A histidine just short of the C-terminus sat at the heart of this binding site, flanked by leucines and with acidic side chains close by on either side. The target was a response regulatory domain-containing protein from Verrucomicrobiota, and the binder was a nanobody of 121 residues.

Target sequence: MTKPLALVFYENLLPGSQIINRLTDLNYRVLSFHDSYLIEDQAEREKPLVVIADLTSRKTDVCAAIKKLKENPATQHVPVLAFTSQKNVELQTAAREAGATLVASDTVILDQLPQLLEQALHLD

Starting nanobody: QVQLQESGGGLVQPGGSLRLSCAASGRISSRPRWSWFRQAPGKEREFVATAYFAYGYIFYADSVQGRFTVSRDNAKNTVYLQMNSLKPEDTAVYYCAISQLDADLEVRTYWGQGTQVTVSS

Structure prediction before any mutation:
């Protein structure tokens, strides 16, 4: 069986590495990277089923990267599952406005990754 | 709130071909997952193929890769399984399923009744 590809952007080893392990257990191929400015280019080249993005970045504007992904006709269909701390309500709101398909907290994404992936793949 | 009707099963000789159809009635969401499964007597139900047409992704079990093809009609309410180079081990009841986001925002899976495929000389 061919495996679906997930692109994972993160800067923080936790929960980033845990998410990769969970995706591997769910039979995803995972391509990870640490520069959010690469999200659009990687999605266009690799054609993933889903992008998972850590919104918590001191180096880059992840919401701007999500917006570029959704403005590109070649990648706008790709669902984006974004995550950050539950206390970052303004960042969560900004991600939804940038076009993230779903936004979850660090705890929720680790506990409910299979359900969140299923939901993200069925939403407009 | 979607009903599935499979058709196209039957008896075929080894090496032959069949095309199964899965017609959906009722509400179909914008990004459903369509799947084909099969179950031989005395065995567990086994995955055959899954399609996310909205994303252009179609996945096949290794045992059918290159022999089976999934496609969809223009109206997006009927899915096909083209089965070529059929073998006796393909003998099973084939089930169509759709997983989709219902109006209450829950993802649910709906199953067809199954259609028998028998590959025998």
């Amino acid at each position: 069986m061919t495996k679906p590809l997930a692109l994972v952007f993160y800067e923080n080893l936790l929960p980033g590495s845990q998410i990769i392990n969970r995706l591997t257990d769910l039979n995803y191929r995972v391509l990870s990277f640490h520069d959010s400015y690469l999200i659009e280019d990687q999605a266009e080249r690799e054609k993933p089923l889903v992008v998972i993005a850590d919104l918590t970045s001191r180096k880059t504007d992840v919401c701007a990267a999500i917006k570029k992904l959704k403005e590109n006709p070649a990648t706008q269909h790709v669902p984006v599952l974004a995550f950050t701390s539950q206390k970052n309500v303004e960042l969560q709101t900004a991600a939804r406005e940038a076009g993230a398909t779903l936004v979850a907290s660090d705890t929720v994404i680790l506990d409910q990754l299979p359900q969140l992936l299923e939901q993200a793949l069925h939403l407009d | 709130q979607v009903q599935l009707q499979e058709s196209g099963g039957g008896l075929v000789q080894p090496g032959g071909s069949l095309r199964l159809s899965c017609a959906a009635s009722g509400r179909i969401s914008s990004r459903p997952r369509w799947s084909w499964f099969r179950q031989a007597p005395g065995k567990e139900r086994e995955f055959v193929a899954t399609a996310y047409f909205a994303y252009g992704y179609i996945f096949y079990a290794d045992s059918v890769q290159g022999r089976f093809t999934v496609s969809r009609d223009n109206a997006k309410n009927t899915v096909y399984l083209q089965m070529n180079s059929l073998k006796p081990e393909d003998t099973a009841v084939y089930y169509c399923a759709i997983s989709q986001l219902d109006a209450d925002l829950e993802v649910r899976t709906y199953w067809g009744q199954g259609t028998q495929v028998t590959v025998s000389s």

Every structure and binding outcome here was predicted by computer, not measured. Residues are numbered sequentially along each chain, without an antibody numbering scheme, and all mutations were in the binder.

At the start, Arg31 of the binder's CDR1 loop lay against that histidine, target His122, and formed a salt bridge with target Asp124. Binder Arg33 paired with target Glu118. The tyrosines of CDR2 covered a largely nonpolar patch around target Leu49 and Leu121, while framework residues Phe47 and Asp62 met target Met1.

The first variant combined Tyr55Ser and Tyr57Phe in CDR2 with Gln100Arg in CDR3, and the prediction was a probable impairment. Tyr55 had rested on target Leu49, His77, Pro79 and Leu121, hydrogen bonding to the backbone of the last. Tyr57 had bonded to the backbone of target Lys47 and Leu49, whereas Gln100 only grazed target His122. The variant could not be placed reliably, so the lost ring at 55 and lost hydroxyl at 57 were only plausible causes. The starting design remained the running best.

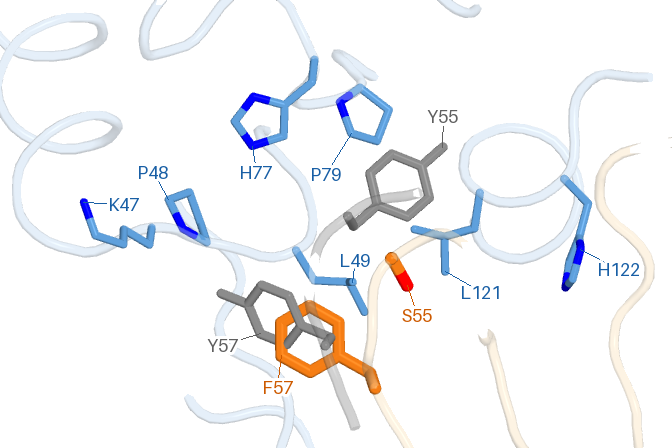
Tyr55Ser and Tyr57Phe near target Lys47, Leu49, Pro79 and Leu121, with old side chains gray, new ones orange and target residues blue. Each close-up shows one of several predicted models, with close polar atoms joined by dashes; the description keeps to bonds found in a majority of the models.

Next came Ser30Tyr with Arg33Glu, both in CDR1, and the predicted call was sharply reduced binding. Ser30 had hydrogen bonded to target Asp124, and Arg33 had offered a positive charge to target Glu118. No dependable complex emerged, but a bulky ring at the first site or an acid facing an acid at the second could have been costly.

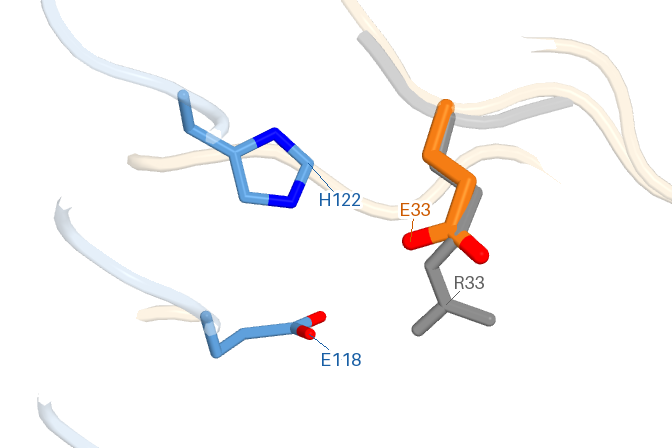
Arg33Glu overlaid on the earlier pose, beside target Glu118 and His122.

The Arg33Leu and Tyr57Phe variant showed greatly reduced predicted binding. Leucine could not keep the salt bridge to target Glu118, and phenylalanine had no hydroxyl for the target backbone at Lys47 and Leu49. Removing polar contacts from both loops at once may have been too much, though the new contacts were uncertain.

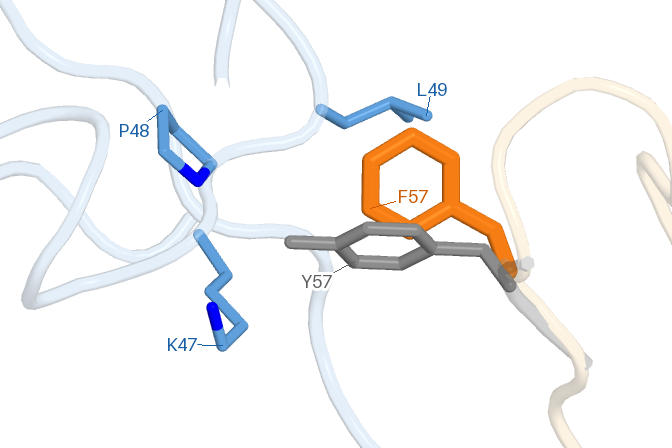
Tyr57Phe overlaid on the earlier pose, beside target Lys47, Pro48 and Leu49.

Between the running best and a variant carrying Arg31Leu and Tyr57Leu, the better predicted binder was the running best, by far. Arg31 had engaged the target's tail along His122, the Leu123 backbone and Asp124. Leucine offered neither its reach nor its charge, and at 57 it gave up the tyrosine's hydrogen bonds. Without a trustworthy structure, either loss remained a candidate.

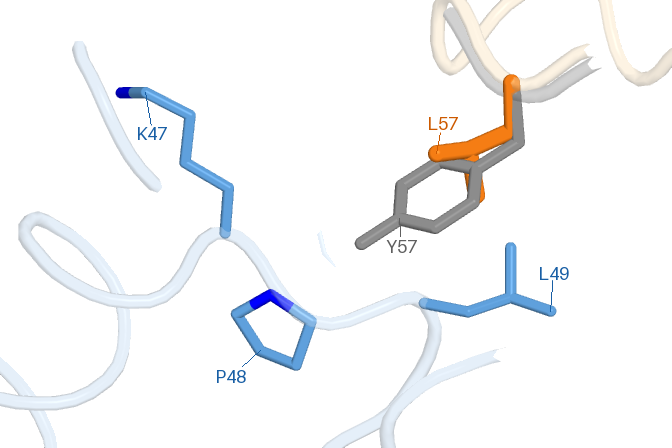
Tyr57Leu superimposed on the earlier pose, near target Lys47, Pro48 and Leu49.

Bearing Arg31Gln, Arg33Thr and Tyr55His, the nanobody was predicted to bind much less strongly. Both CDR1 charges facing target Asp124 and Glu118 were gone, and a smaller, more polar ring replaced the tyrosine on the nonpolar patch. Any of these might have contributed, and no clear binding mode was found.

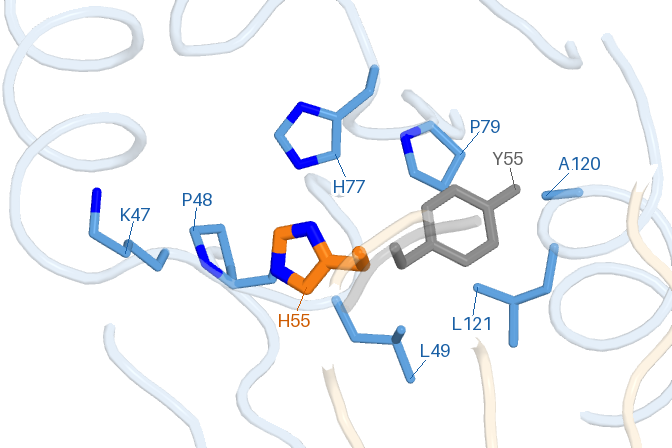
Tyr55His overlaid on the earlier pose, among target Leu49, His77, Pro79 and Leu121.

Ser30Glu with Tyr57Leu was a predicted improvement and became the running best. Glu30 traded serine's hydrogen bond to target Asp124 for packing against it, bringing like charges together. Leu57 stayed on target Leu49 but lost target Pro48 and the backbone hydrogen bonds. These contacts did not explain the gain. Still, leucine was tolerable at 57 here, which cast suspicion on Arg31Leu in the earlier pairing.

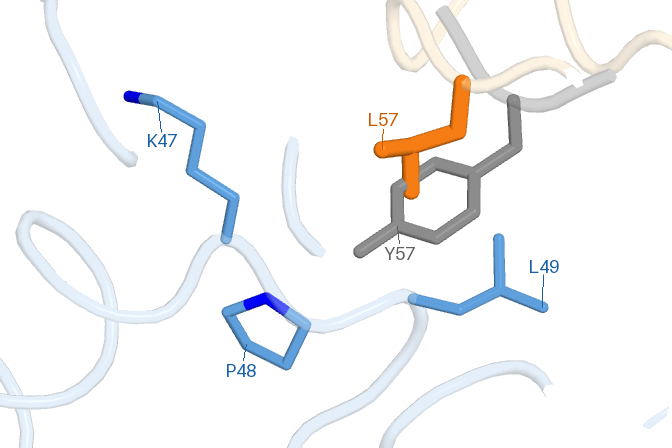
Tyr57Leu beside target Lys47, Pro48 and Leu49.

On this new background, Arg33Lys, Tyr55Asp and Gln100His gave a severe predicted impairment, with no reliable placement. Lysine kept the charge that had paired with target Glu118, and position 100 had hardly touched the target. The likeliest chemical offender was aspartate, a short, charged side chain where a ring had covered target Leu49, Pro79 and Leu121.

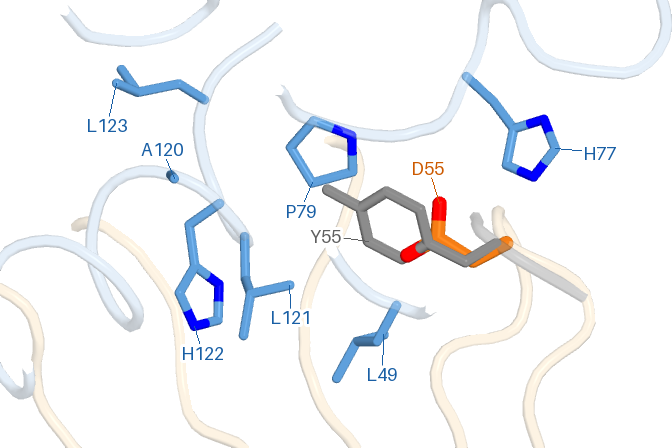
Tyr55Asp overlaid on the earlier pose, among target Leu49, His77, Pro79 and Leu121.

For Tyr52Trp with Tyr55Phe, the computed call was much weaker binding. Both CDR2 tyrosines had pressed against target Leu49 and Leu121, and keeping them aromatic was not enough. The new geometry was unresolved, but tryptophan may have been too large, or the hydrogen bond from Tyr55 to the target backbone may have been missed.

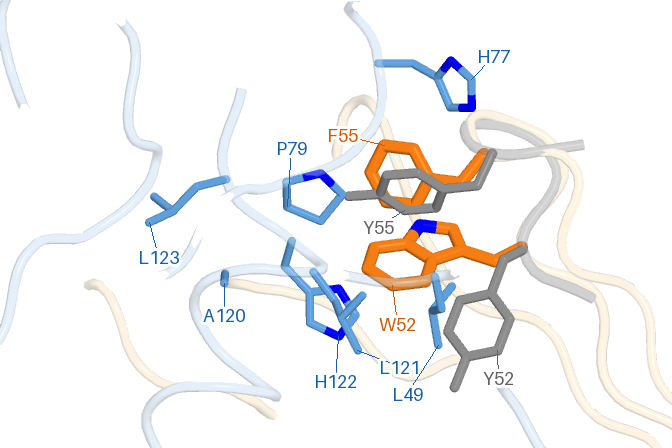
Tyr52Trp and Tyr55Phe superimposed on the earlier pose, near target Leu49, Pro79 and Leu121.

The Pro32Ala, Arg33Lys and Tyr55Leu variant showed far poorer predicted binding and no settled orientation. Pro32 had only brushed target His122, although proline can stiffen a loop, and lysine shortened the reach toward target Glu118. Leucine kept position 55 hydrophobic but lacked the flat ring and hydroxyl, which may have mattered.

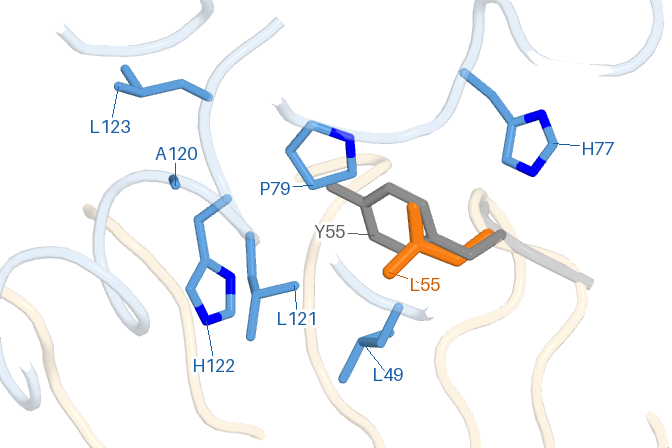
Tyr55Leu overlaid on the earlier pose, among target Leu49, His77, Pro79 and Leu121.

Set against a variant with Arg33Pro, Tyr55Phe and Leu101Ile, the running best was much the better predicted binder. Proline removed the salt bridge to target Glu118 and could have distorted CDR1, while phenylalanine again removed the hydroxyl at 55. Leu101 in CDR3 had lain at the fringe of target His122 and Leu123. The replacements' contacts could not be assigned.

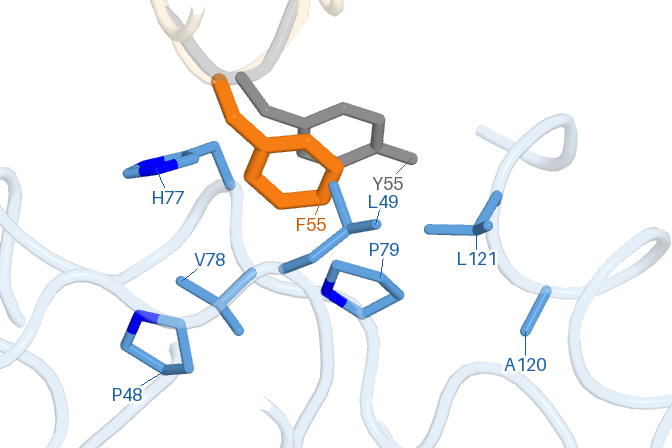
Tyr55Phe overlaid on the earlier pose, near target Leu49, His77, Pro79 and Leu121.

With Pro32Leu, Arg33Tyr and Val107Leu, the nanobody was expected to bind far less strongly. Val107 in CDR3 had nestled against target Glu118 and His122, the residues that binder positions 33 and 32 also approached. Crowding there, along with the lost salt bridge, was a reasonable guess in the absence of a credible complex.

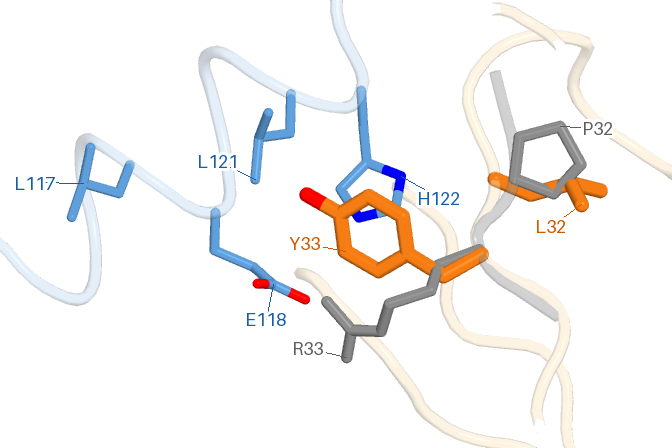
Pro32Leu and Arg33Tyr superimposed on the earlier pose, near target Glu118, Leu121 and His122.

Leu57Thr with Val107Ala marked a large predicted regression from the running best. Both mutations trimmed nonpolar side chains, one from target Leu49 and the other from target Glu118 and His122. Lost packing was the natural inference, though the variant's position on the target was uncertain.

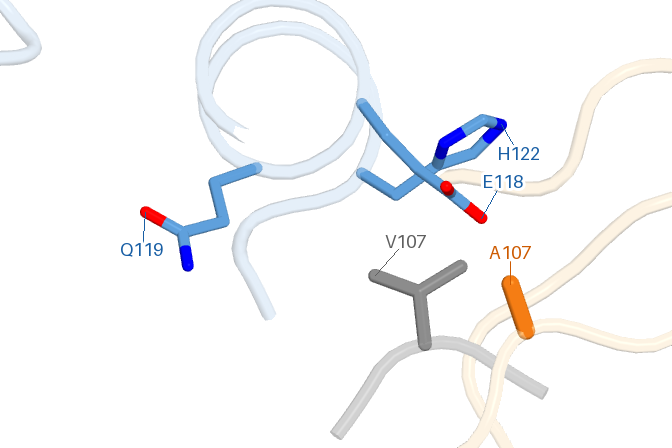
Val107Ala beside target Glu118, Gln119 and His122.

Glu30Ser, Arg31Lys and Arg33Ser, all in CDR1, were computed to be a probable improvement and were carried forward. Ser30 regained its hydrogen bond to target Asp124, ending the close approach of like charges. Lys31 kept the contacts with target His122 and the Leu123 backbone but lost the salt bridge. Ser33 gave up target Glu118 and scarcely reached His122, while binder Val107 gained packing on target Gln119. Relief of repulsion may have helped, but no mutation was isolated. Evidently neither arginine's salt bridge was indispensable.

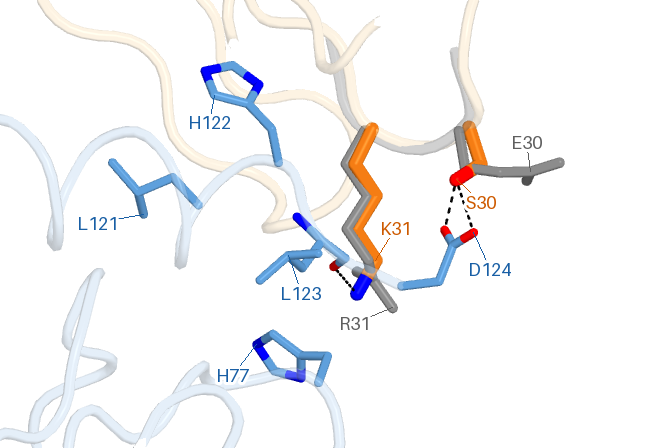
Glu30Ser and Arg31Lys beside target His122, Leu123 and Asp124.

Tyr52Arg and Ala54Ser followed in CDR2, and the predicted call was a steep loss of binding. Ala54 had made only glancing contact with target His77, whereas Tyr52 had covered target Leu49 and Leu121. No firm structure resulted, but a charged arginine probably suited those leucines poorly.

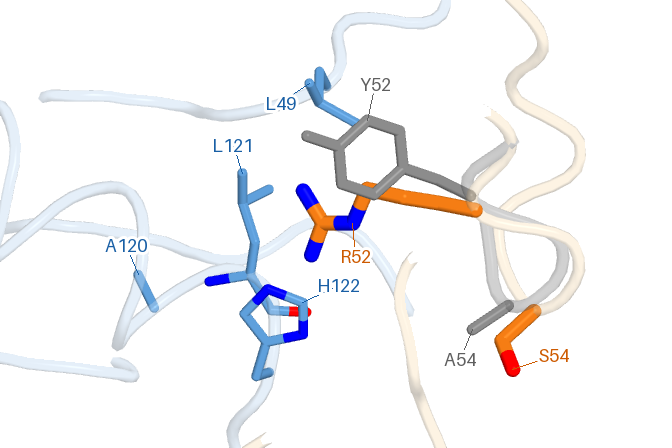
Tyr52Arg and Ala54Ser overlaid on the earlier pose, near target Leu49 and Leu121.

The Leu57His and Ser99Lys variant showed improved predicted binding and became the running best. His57 kept contact with target Leu49, leaned on target Lys47 and hydrogen bonded to its backbone. In CDR3, Ser99 had hardly reached target His122, but Lys99 lay along target Glu118 and His122, forming a salt bridge with the former and a backbone hydrogen bond with the latter. Binder Leu101 also settled onto the histidine. Target Glu118 thus had a positive partner again, from a different loop, though either mutation could have driven the gain.

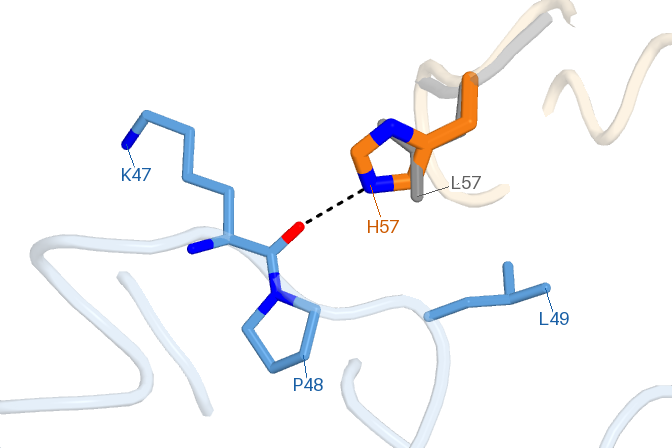
Leu57His beside target Lys47, Pro48 and Leu49.

Of the running best and a variant with Pro32Ile, Phe59Arg and Leu101Phe, the prediction strongly preferred the running best. Phe59 in CDR2 had lain across target Thr2, Lys3 and Pro4, and Leu101 against target His122 and Leu123, while Pro32 was peripheral. Losing the ring at 59, adding bulk at 101 or reshaping CDR1 might each have hurt, and no reliable arrangement distinguished them.

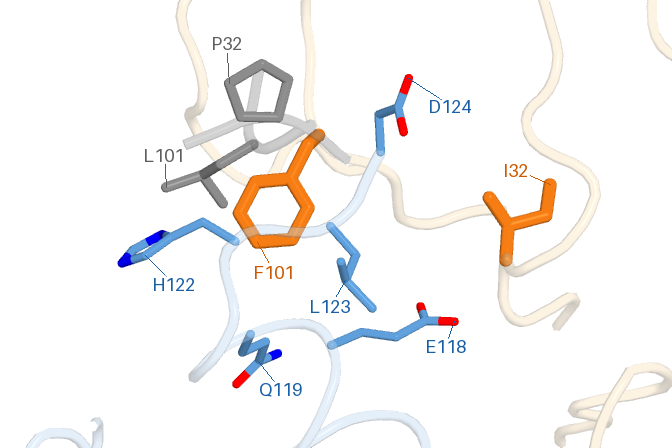
Pro32Ile and Leu101Phe near target Glu118, His122 and Leu123.

Carrying Ser33Arg, Phe59Tyr and Leu101Phe, the nanobody was modelled as binding far less strongly, with its contacts unresolved. Arginine might now have competed with binder Lys99 near target Glu118, and tyrosine added a hydroxyl by the target's N-terminus. Leu101Phe was shared with the previous variant, making it a suspect without establishing blame.

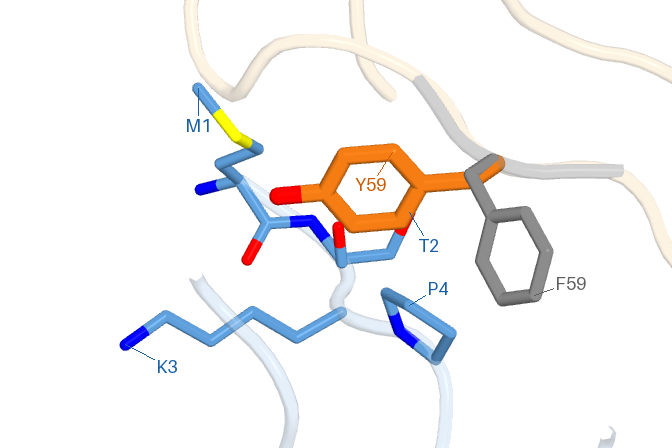
Phe59Tyr overlaid on the earlier pose, beside target Met1, Thr2, Lys3 and Pro4.

The best design overall was therefore the one completed by Leu57His and Ser99Lys. It differed from the start by Arg31Lys, Arg33Ser, Tyr57His and Ser99Lys. Its predicted binding was far better than the starting design's, and its interface was modelled with moderate confidence.

Final nanobody: QVQLQESGGGLVQPGGSLRLSCAASGRISSKPSWSWFRQAPGKEREFVATAYFAYGHIFYADSVQGRFTVSRDNAKNTVYLQMNSLKPEDTAVYYCAIKQLDADLEVRTYWGQGTQVTVSS

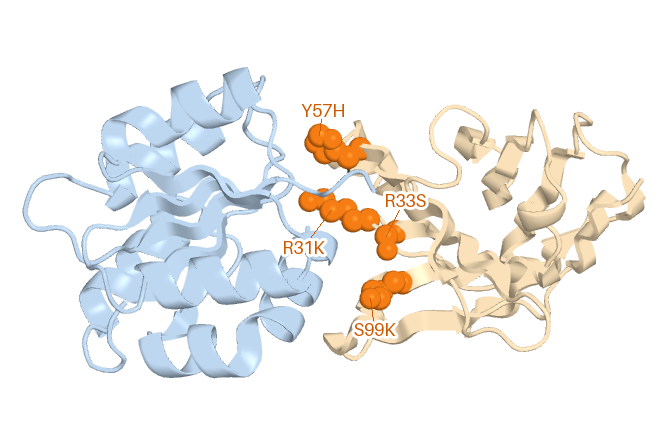
The final complex, with the target pale blue, the binder pale orange and side chains that differ from the start as orange spheres.

Because mutations always came in groups, the lessons for single positions remained inferences. On the patch around target Leu49 and Leu121, the predictions favored tyrosines at binder positions 52 and 55. Binder position 57 was more permissive, accepting leucine or a histidine that both packed and hydrogen bonded. The target's N-terminus was held by the binder's Phe47 and Phe59 rings, with hydrogen bonds from Tyr60 and Asp62.

Around target His122, the predictions favored a binder with small polar residues at 30 and 33, a long positive side chain at 31, a lysine at 99 reaching target Glu118, and medium-sized aliphatic residues, Leu101 and Val107, for packing. They disfavored combinations that replaced Tyr52, Tyr55 or Phe59, even conservatively, removed the charge at 31, resized Val107 or put an aromatic ring at 101.